Mutating a minibinder against acidic phospholipase A2 5

The starting design is an 89-residue minibinder with three helices, the first and third of which lie against acidic phospholipase A2 5 from Naja sagittifera. All structures and binding effects here come from computation, not measurement.

Target sequence: NTYQFRNMIQCTVPSRSWWDFADYGCYCGCGSGTPVDDLDRCCQVHCNCYRQAGEISGCRPKFKTYTYECSGGTLTCKGDNNACAASSCDCDRLAAICFAGAPYNDNNYNIDLKARCN

Starting design: QTLRERFPRASERELRKYAEARSAVSEIKRLAAKARANGRPSPSEADLAELDRLADRVEEAVRDGALSFDEAYERFMEPVIEYAVYYFN

Folding the sequences together gives this model.
Amino acid sequence: NTYQFRNMIQCTVPSRSWWDFADYGCYCGCGSGTPVDDLDRCCQVHCNCYRQAGEISGCRPKFKTYTYECSGGTLTCKGDNNACAASSCDCDRLAAICFAGAPYNDNNYNIDLKARCN
Amino acid sequence: QTLRERFPRASERELRKYAEARSAVSEIKRLAAKARANGRPSPSEADLAELDRLADRVEEAVRDGALSFDEAYERFMEPVIEYAVYYFN
């Protein structure tokens, strides 16, 4: 679930508040348009990943509790997740890793969505 | 007034959880205003006021010893974070 995703981000990007990723570019909080940079592309992939996981019957990735571990620099989805939980966990894991490798540009936080995300 | 002064018996872990939950409430309010301005679903002003009351109840319950911080956090602050989920997409 998104509480777990927040904890994943805190694990992979401990230098930043998770809220720094909540209103960034066009896709971090998901929307439309051309991604503004690499970090926004991480979010676009995450949004699409959730859409695909949501095709599983009864699966709501934002709310599905899964099992995971973040230790020793390694973020792992555990093997006791059902199909919905496994997909949701993998969406969040890949995004948290993606965020850690992407530059953060302060100018792309809190942008004008109407003007820039068509 | 610092969080340590308001919660003199709380562990460092508990204070961090509370500060994060308060930050979440503030950010939800800003994002709600932005979502409304962009024609996206947003919590009502009544729902936002309820989030403030939930955060205040966590503080009161822990200060008064009626709940442990972890119990109060689970009852009151996790819905705060779930509201954030609901409106972020």
């Amino acid at each position: 679930n998104t509480y777990q995703f927040r904890n994943m981000i805190q694990c992979t990007v401990p230098s930043r508040s998770w809220w720094d990723f909540a209103d960034y570019g066009c896709y971090c909080g998901c929307g439309s348009g051309t991604p503004v940079d690499d970090l926004d592309r991480c979010c676009q992939v995450h949004c699409n990943c959730y859409r695909q996981a949501g095709e599983i019957s009864g699966c709501r990735p934002k709310f599905k509790t899964y099992t995971y571990e973040c230790s020793g620099g390694t973020l792992t989805c555990k093997g006791d997740n059902n199909a919905c939980a496994a997909s949701s966990c993998d969406c969040d894991r890949l995004a948290a890793i993606c965020f850690a490798g992407a530059p953060y540009n302060d100018n792309n936080y809190n942008i004008d969505l109407k003007a820039r995300c068509n | 007034q610092t969080l340590r002064e308001r919660f003199p018996r709380a562990s460092e872990r508990e204070l961090r959880k509370y500060a994060e939950a308060r930050s979440a409430v503030s950010e939800i309010k800003r994002l709600a205003a932005k979502a409304r301005a962009n024609g996206r679903p947003s919590p009502s002003e009544a729902d936002l006021a309820e989030l403030d009351r939930l955060a205040d109840r966590v503080e009161e319950a822990v200060r008064d010893g009626a709940l442990s911080f972890d119990e109060a956090y689970e009852r009151f602050m996790e819905p705060v974070i779930e509201y954030a989920v609901y409106y972020f997409n």

On the binder's first helix, A24, E27, I28 and L31 gather around target W19. Binder R30 and K34 form salt bridges with target D23 and hydrogen bonds to the target loop spanning Y109 to I111. On the third helix, I81 meets target Y3, A84 meets target W19, and V85 rests against target T2, K62 and F63. The binder's tail sets F88 against target W18 and A22, and N89 beside target C30 and K62. Each mutant is built on and compared with the working design, meaning the best design so far.

Once A24D+E27H is introduced, the predicted interaction strengthens greatly. Binder D24 keeps alanine's contact with target W19 and adds a hydrogen bond to it, while H27 stays against W19 but gives up glutamate's bond to target Y109. Binder V85 also gains a backbone hydrogen bond to target K62. A better fit around the tryptophan is a plausible cause, though the credit cannot be divided here. Both mutations are carried forward.

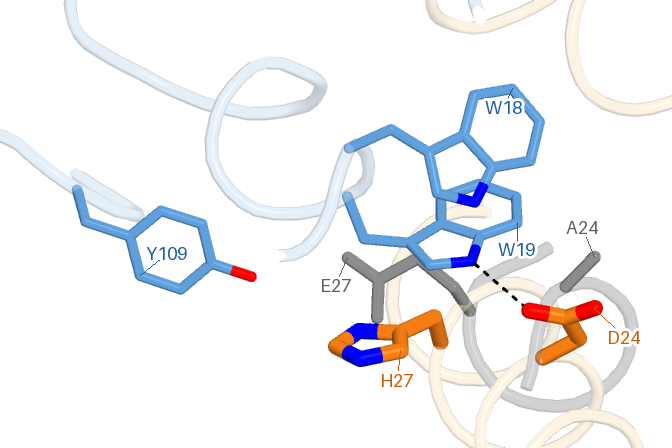
E27H and A24D, with old side chains in gray, new ones in orange, and target W18, W19 and Y109 in blue. These views use one predicted model apiece and draw its polar contacts as dashes; the discussion ignores those that don't recur across predictions.

After D24L+R30N+K34L+V80Y, the binder is predicted to hold the target far more loosely than the working design does. It adopts a different pose, with Y80 against target W18, W19 and A22, while positions 24, 30 and 34 lose their hold. Neutral side chains cannot replace the salt bridges to target D23, which probably accounts for part of the loss.

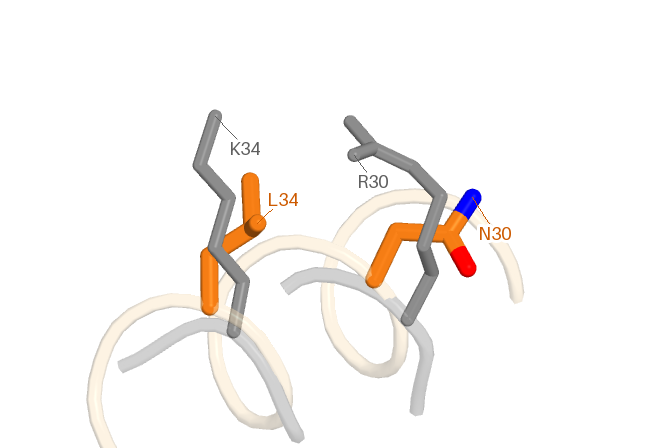
K34L and R30N, with the old binder laid onto the new pose and no target residue near enough to draw.

The I28L+D56E mutant's computed affinity is roughly maintained. Leucine covers target W19 as isoleucine does, and binder position 56, on the second helix, has no lasting contact either way. The tryptophan seems to accept either aliphatic shape. Neither mutation is kept from this mutant.

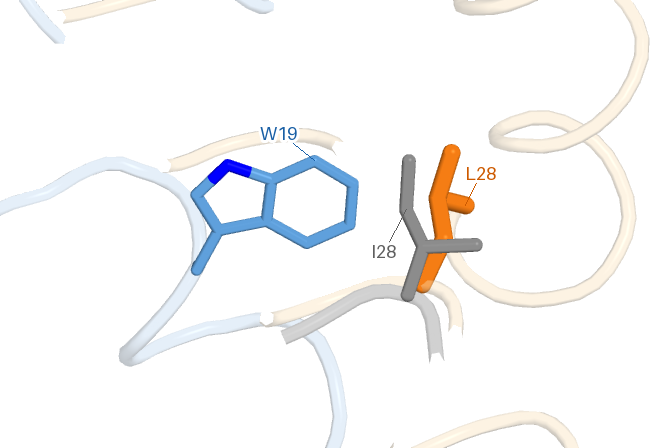
I28L beside target W19.

Predicted affinity following T2S+I28L+L67P+Y83L turns out higher. Of these binder positions only 28 engages the target, still at W19, and the same swap brings no gain alongside D56E. The contacts do not explain the improvement. All four mutations join the working design.

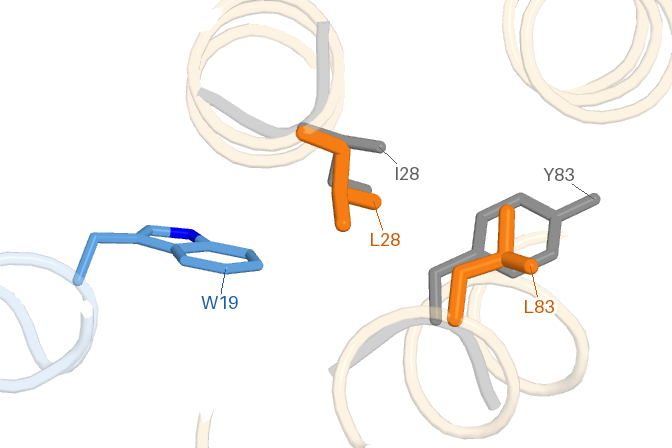
I28L and Y83L, with target W19.

The R30Y+N89Y mutant is predicted to bind far worse. In the working design, N89 nestles among target C30, H46, C47 and Y50, hydrogen bonding to H46 and the backbone of C30 and C43. Tyrosine, probably too large for that recess, lies by target W18 and A22 instead, and the pose shifts. Binder Y30 keeps a bond to target N110 but loses arginine's links to D23 and Y109. The mutant is dropped.

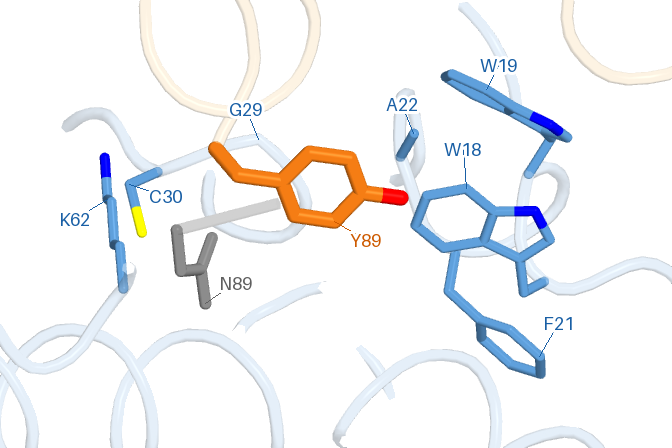
N89Y among target W18, W19, F21, A22, G29, C30 and K62.

With L28I+R30K+R40S+V85T in place, the modelled interaction weakens. Binder K30 keeps the positive charge yet loses the salt bridge to target D23 and only grazes Y109 and N110, suggesting that arginine's reach and hydrogen bonding matter. Binder T85 keeps its backbone bond to target K62 but no longer nestles against it, and S40 loses faint contacts, so the cost may be shared. The working design stands.

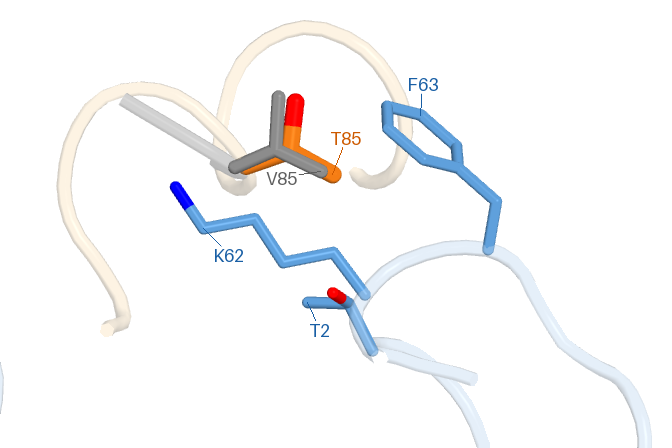
V85T with target T2, K62 and F63.

After Y87R+N89T, the binder's expected grip is far looser. Binder R87 gains a salt bridge to target D23 and bonds to the backbone of A22 and G29. However, T89 loses asparagine's contacts with target C43, H46, C47 and Y50, and binder R30 loses its bond to target N110. Since a small replacement at 89 accompanies a large loss just as a bulky one does, asparagine's particular geometry probably matters. Neither mutation is kept.

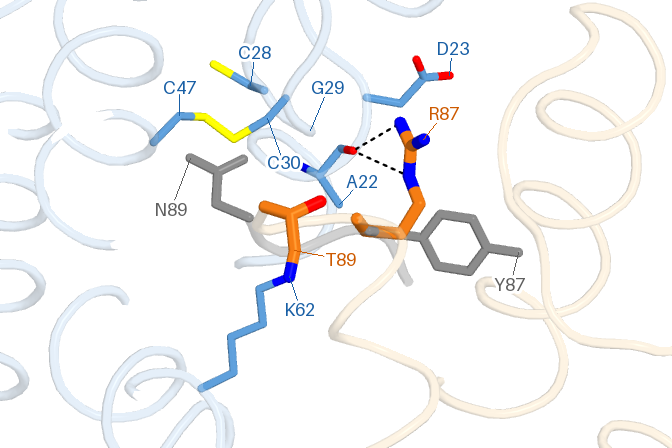
N89T and Y87R near target A22, D23, G29, C30, C47 and K62.

The F88A mutant's predicted affinity decreases. Phenylalanine lies against target W18, W19 and A22, whereas alanine offers only a backbone hydrogen bond to target K62. This single mutation isolates the side chain's value, which likely comes from covering a hydrophobic patch. F88 stays.

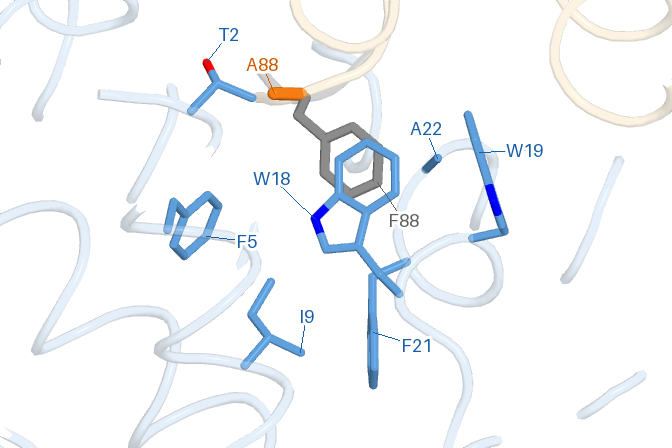
F88A with target residues including F5, W18, W19, F21 and A22.

The R40L+Y73Q mutant is expected to bind about as well as the working design. Binder R40 only brushes target G29 to G31 and L113, and leucine retains just the light touch on L113. Glutamine at 73 loses a marginal contact with target R6. Both positions appear peripheral, and the mutations are left behind.

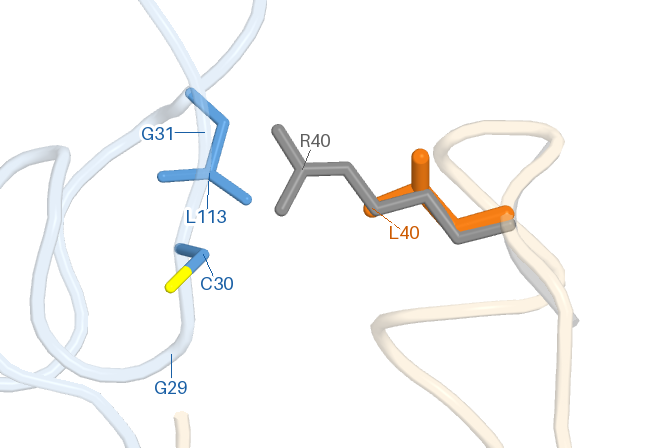
R40L near target G29, C30, G31 and L113.

Once L28I+E60H is introduced, the computed interaction persists essentially unaltered. Isoleucine takes over leucine's contact with target W19, and binder position 60 stays out of the interface. This again suggests that the two isomers are interchangeable at 28. The working design is unchanged.

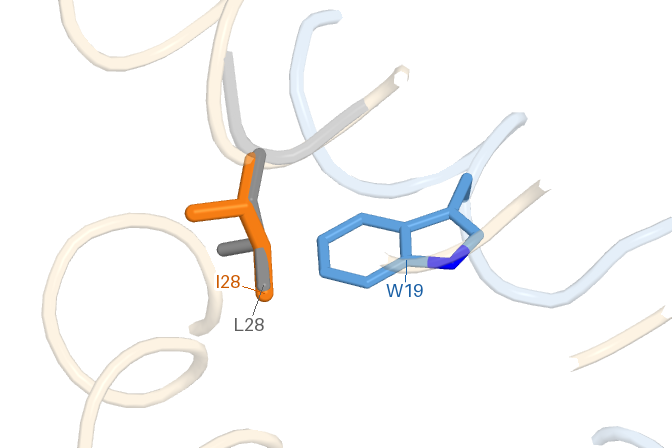
L28I beside target W19.

After Y87P, the binder is predicted to hold on more loosely. Both tyrosine and proline merely skim the target near A22 and G29, but neighbouring binder F88 leaves target W19 and picks up F5, I9 and F21. Proline restricts the backbone and lacks an amide hydrogen, so it may distort the end of the third helix and misplace the tail. It is not kept.

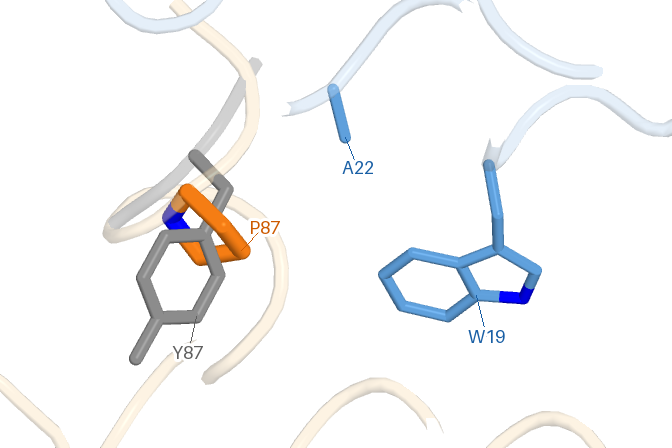
Y87P with target W19 and A22.

The K29R+D64H+E71D+E74D mutant's modelled affinity stays about level. None of these binder positions has a persistent target contact before or after, which fits the result, and the small rearrangements elsewhere bring no net benefit. The mutant is set aside.

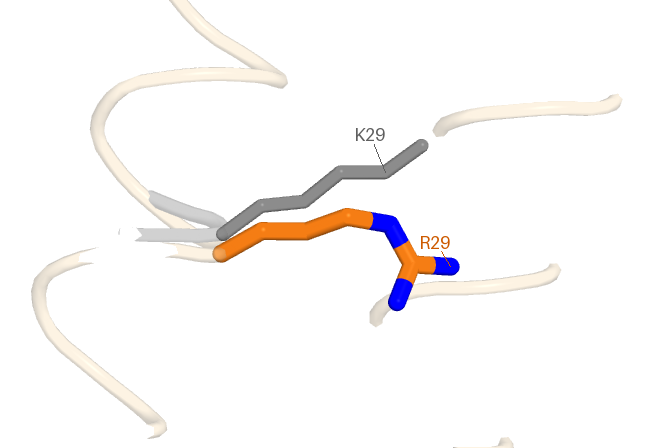
K29R, with no target residue close enough to draw.

Computed affinity following S2T+H27E turns out lower. Binder E27 stays against target W19 and regains its hydrogen bond to target Y109, while binder position 2 remains off the interface. Histidine's ring may suit the tryptophan better than a carboxylate does, though an effect of S2T cannot be excluded. An added hydrogen bond is no guarantee of improvement. S2 and H27 remain.

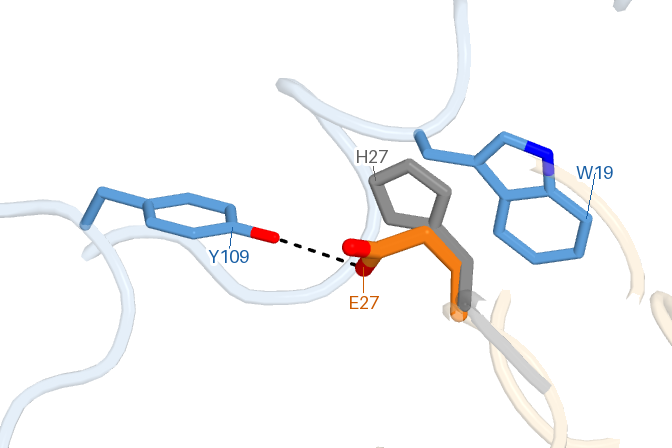
H27E with target W19 and Y109.

The H27W+L28I+K34T+Y73D mutant is predicted to bind far worse. It cannot be placed reliably on the target, so there are no new contacts to interpret. Threonine could not reproduce binder K34's salt bridge to target D23, and tryptophan at 27 might crowd target W19, but both explanations are conjecture. The mutant is dropped.

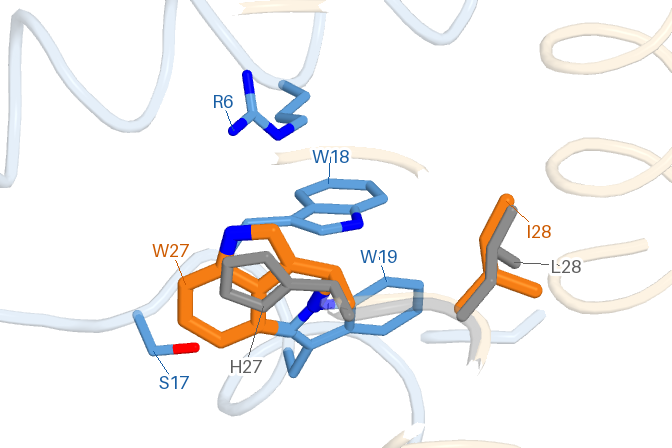
H27W and L28I, with the old binder laid onto the new pose, near target R6, S17, W18 and W19.

Once H27E+L28I+L83F+V85S is introduced, the predicted interaction weakens. Binder E27 and I28 still meet target W19, and F83 stays clear of the target. The smaller, polar S85 loses contact with target T2, and binder R30, although unmutated, loses its salt bridge to target D23 and its bond to N110. These losses or the removal of histidine could each contribute. Nothing is carried forward.

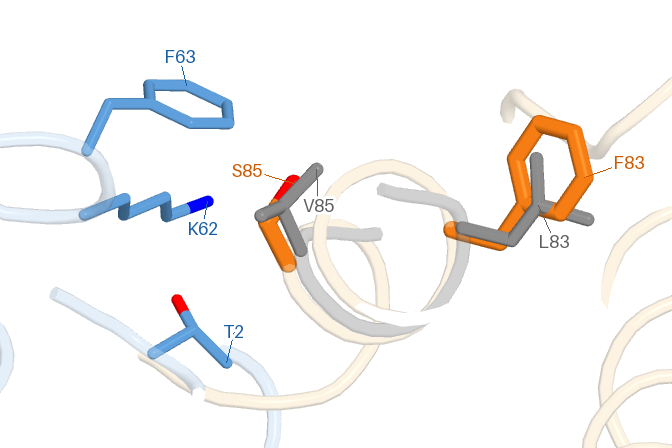
V85S and L83F with target T2, K62 and F63.

After E82L, the binder is expected to hold the target slightly more tightly. Neither residue makes a stable target contact, and a salt bridge from binder E20 to target R6 disappears, so the contacts do not account for the gain. E82L enters the working design.

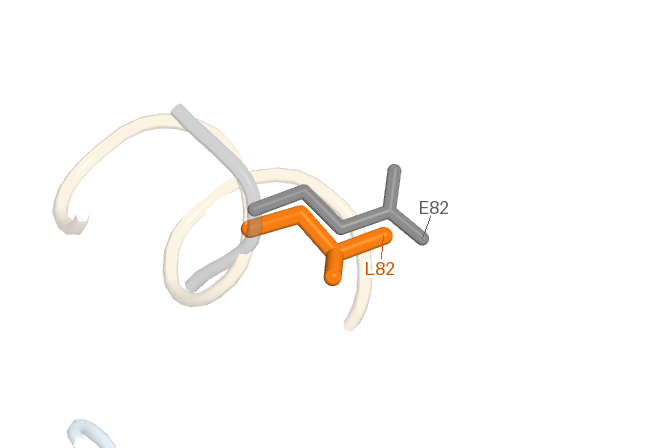
E82L, with no target residue near enough to show.

The D24M+I81Y+A84F+V85M mutant's computed affinity decreases sharply. The larger third-helix residues find new partners: Y81 bonds to target R6, F84 reaches target T2, and M85 reaches target N1. Yet M24 loses the hydrogen bond to target W19, and binder L28 and L31 come away from that tryptophan. Added bulk may be prying the first helix off the target. The working design stands.

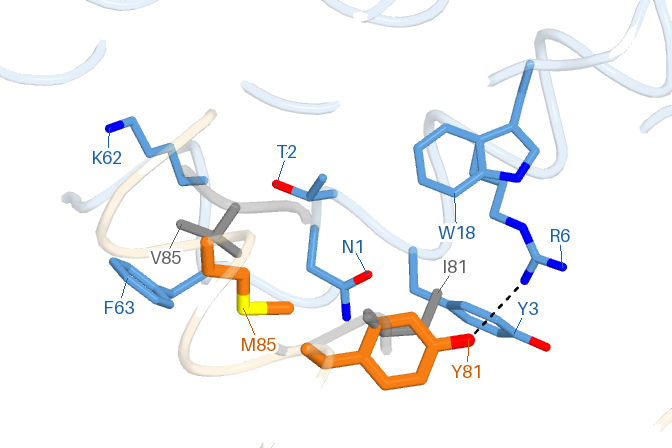
V85M and I81Y among target N1, T2, Y3, R6, W18, K62 and F63.

Predicted affinity following D64H+Y87F turns out slightly higher. Binder F87 skims target A22 and G29 as tyrosine does, H64 lies off the interface, and F88 gains a backbone hydrogen bond to target K62. That bond also appears in mutants that bring no gain, so the cause is unclear. Both mutations are carried forward.

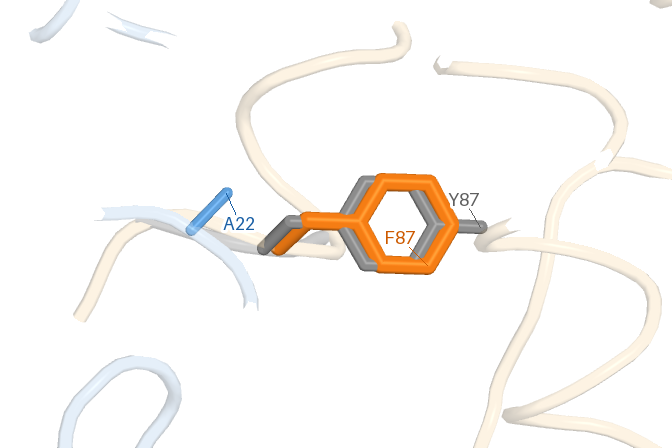
Y87F beside target A22.

The K29R+E60H mutant is predicted to bind about as well as the working design. Neither binder position engages the target before or after. Elsewhere contacts are traded, with binder E20 regaining its salt bridge to target R6 and F88 losing its bond to target K62. The mutations are not kept.

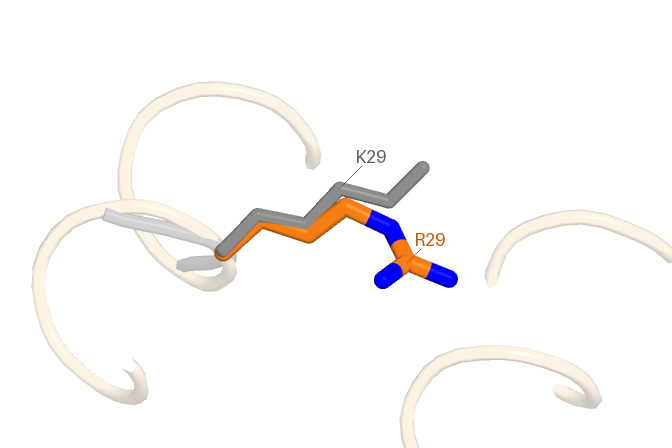
K29R, with no target residue within drawing distance.

The best design overall is the starting design with T2S+A24D+E27H+I28L+D64H+L67P+E82L+Y83L+Y87F. It is predicted to bind far better than the start, and its interface is modelled with confidence.

Final design: QSLRERFPRASERELRKYAEARSDVSHLKRLAAKARANGRPSPSEADLAELDRLADRVEEAVRHGAPSFDEAYERFMEPVILLAVYFFN

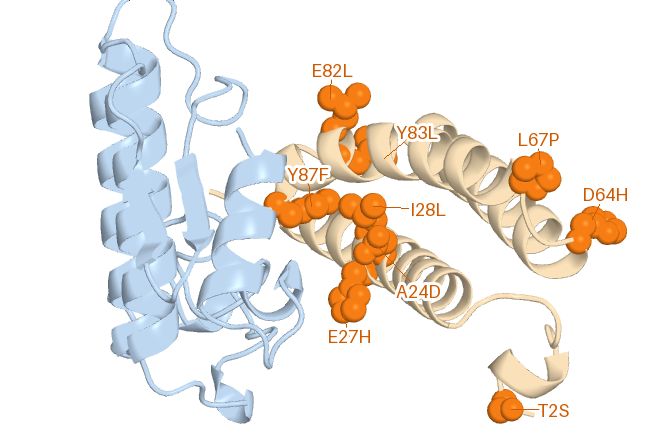
The whole final complex, with the target in pale blue, the binder in pale orange, and side chains that differ from the start as orange spheres.

The predictions favor a binder that surrounds target W19, with a hydrogen-bonding aspartate at 24, histidine at 27, leucine or isoleucine at 28, and leucine at 31. They also favor long, positive side chains facing target D23 and the loop from Y109 to L113, namely arginine at 30 and lysine at 34. Every mutant that replaces either fares worse, although each carries other mutations too.

At the binder's other end, the predictions favor modest hydrophobic side chains at 81, 84 and 85, with valine against target T2, K62 and F63. Binder position 88 does better with an aromatic ring over target W18, W19 and A22. At 89 the preference is for asparagine, whose compact amide suits the recess formed by target H46 and the nearby backbone.

The same predictions argue against proline at binder position 87 and alanine at 88, each tested alone. Less directly, they argue against replacing binder N89, making 85 polar, or enlarging several third-helix contact residues together. The tested swaps at binder positions 29, 56, 60, 71 and 74 appear to matter little, and new contacts elsewhere do not make up for losing those at target W19, D23 and the H46 recess.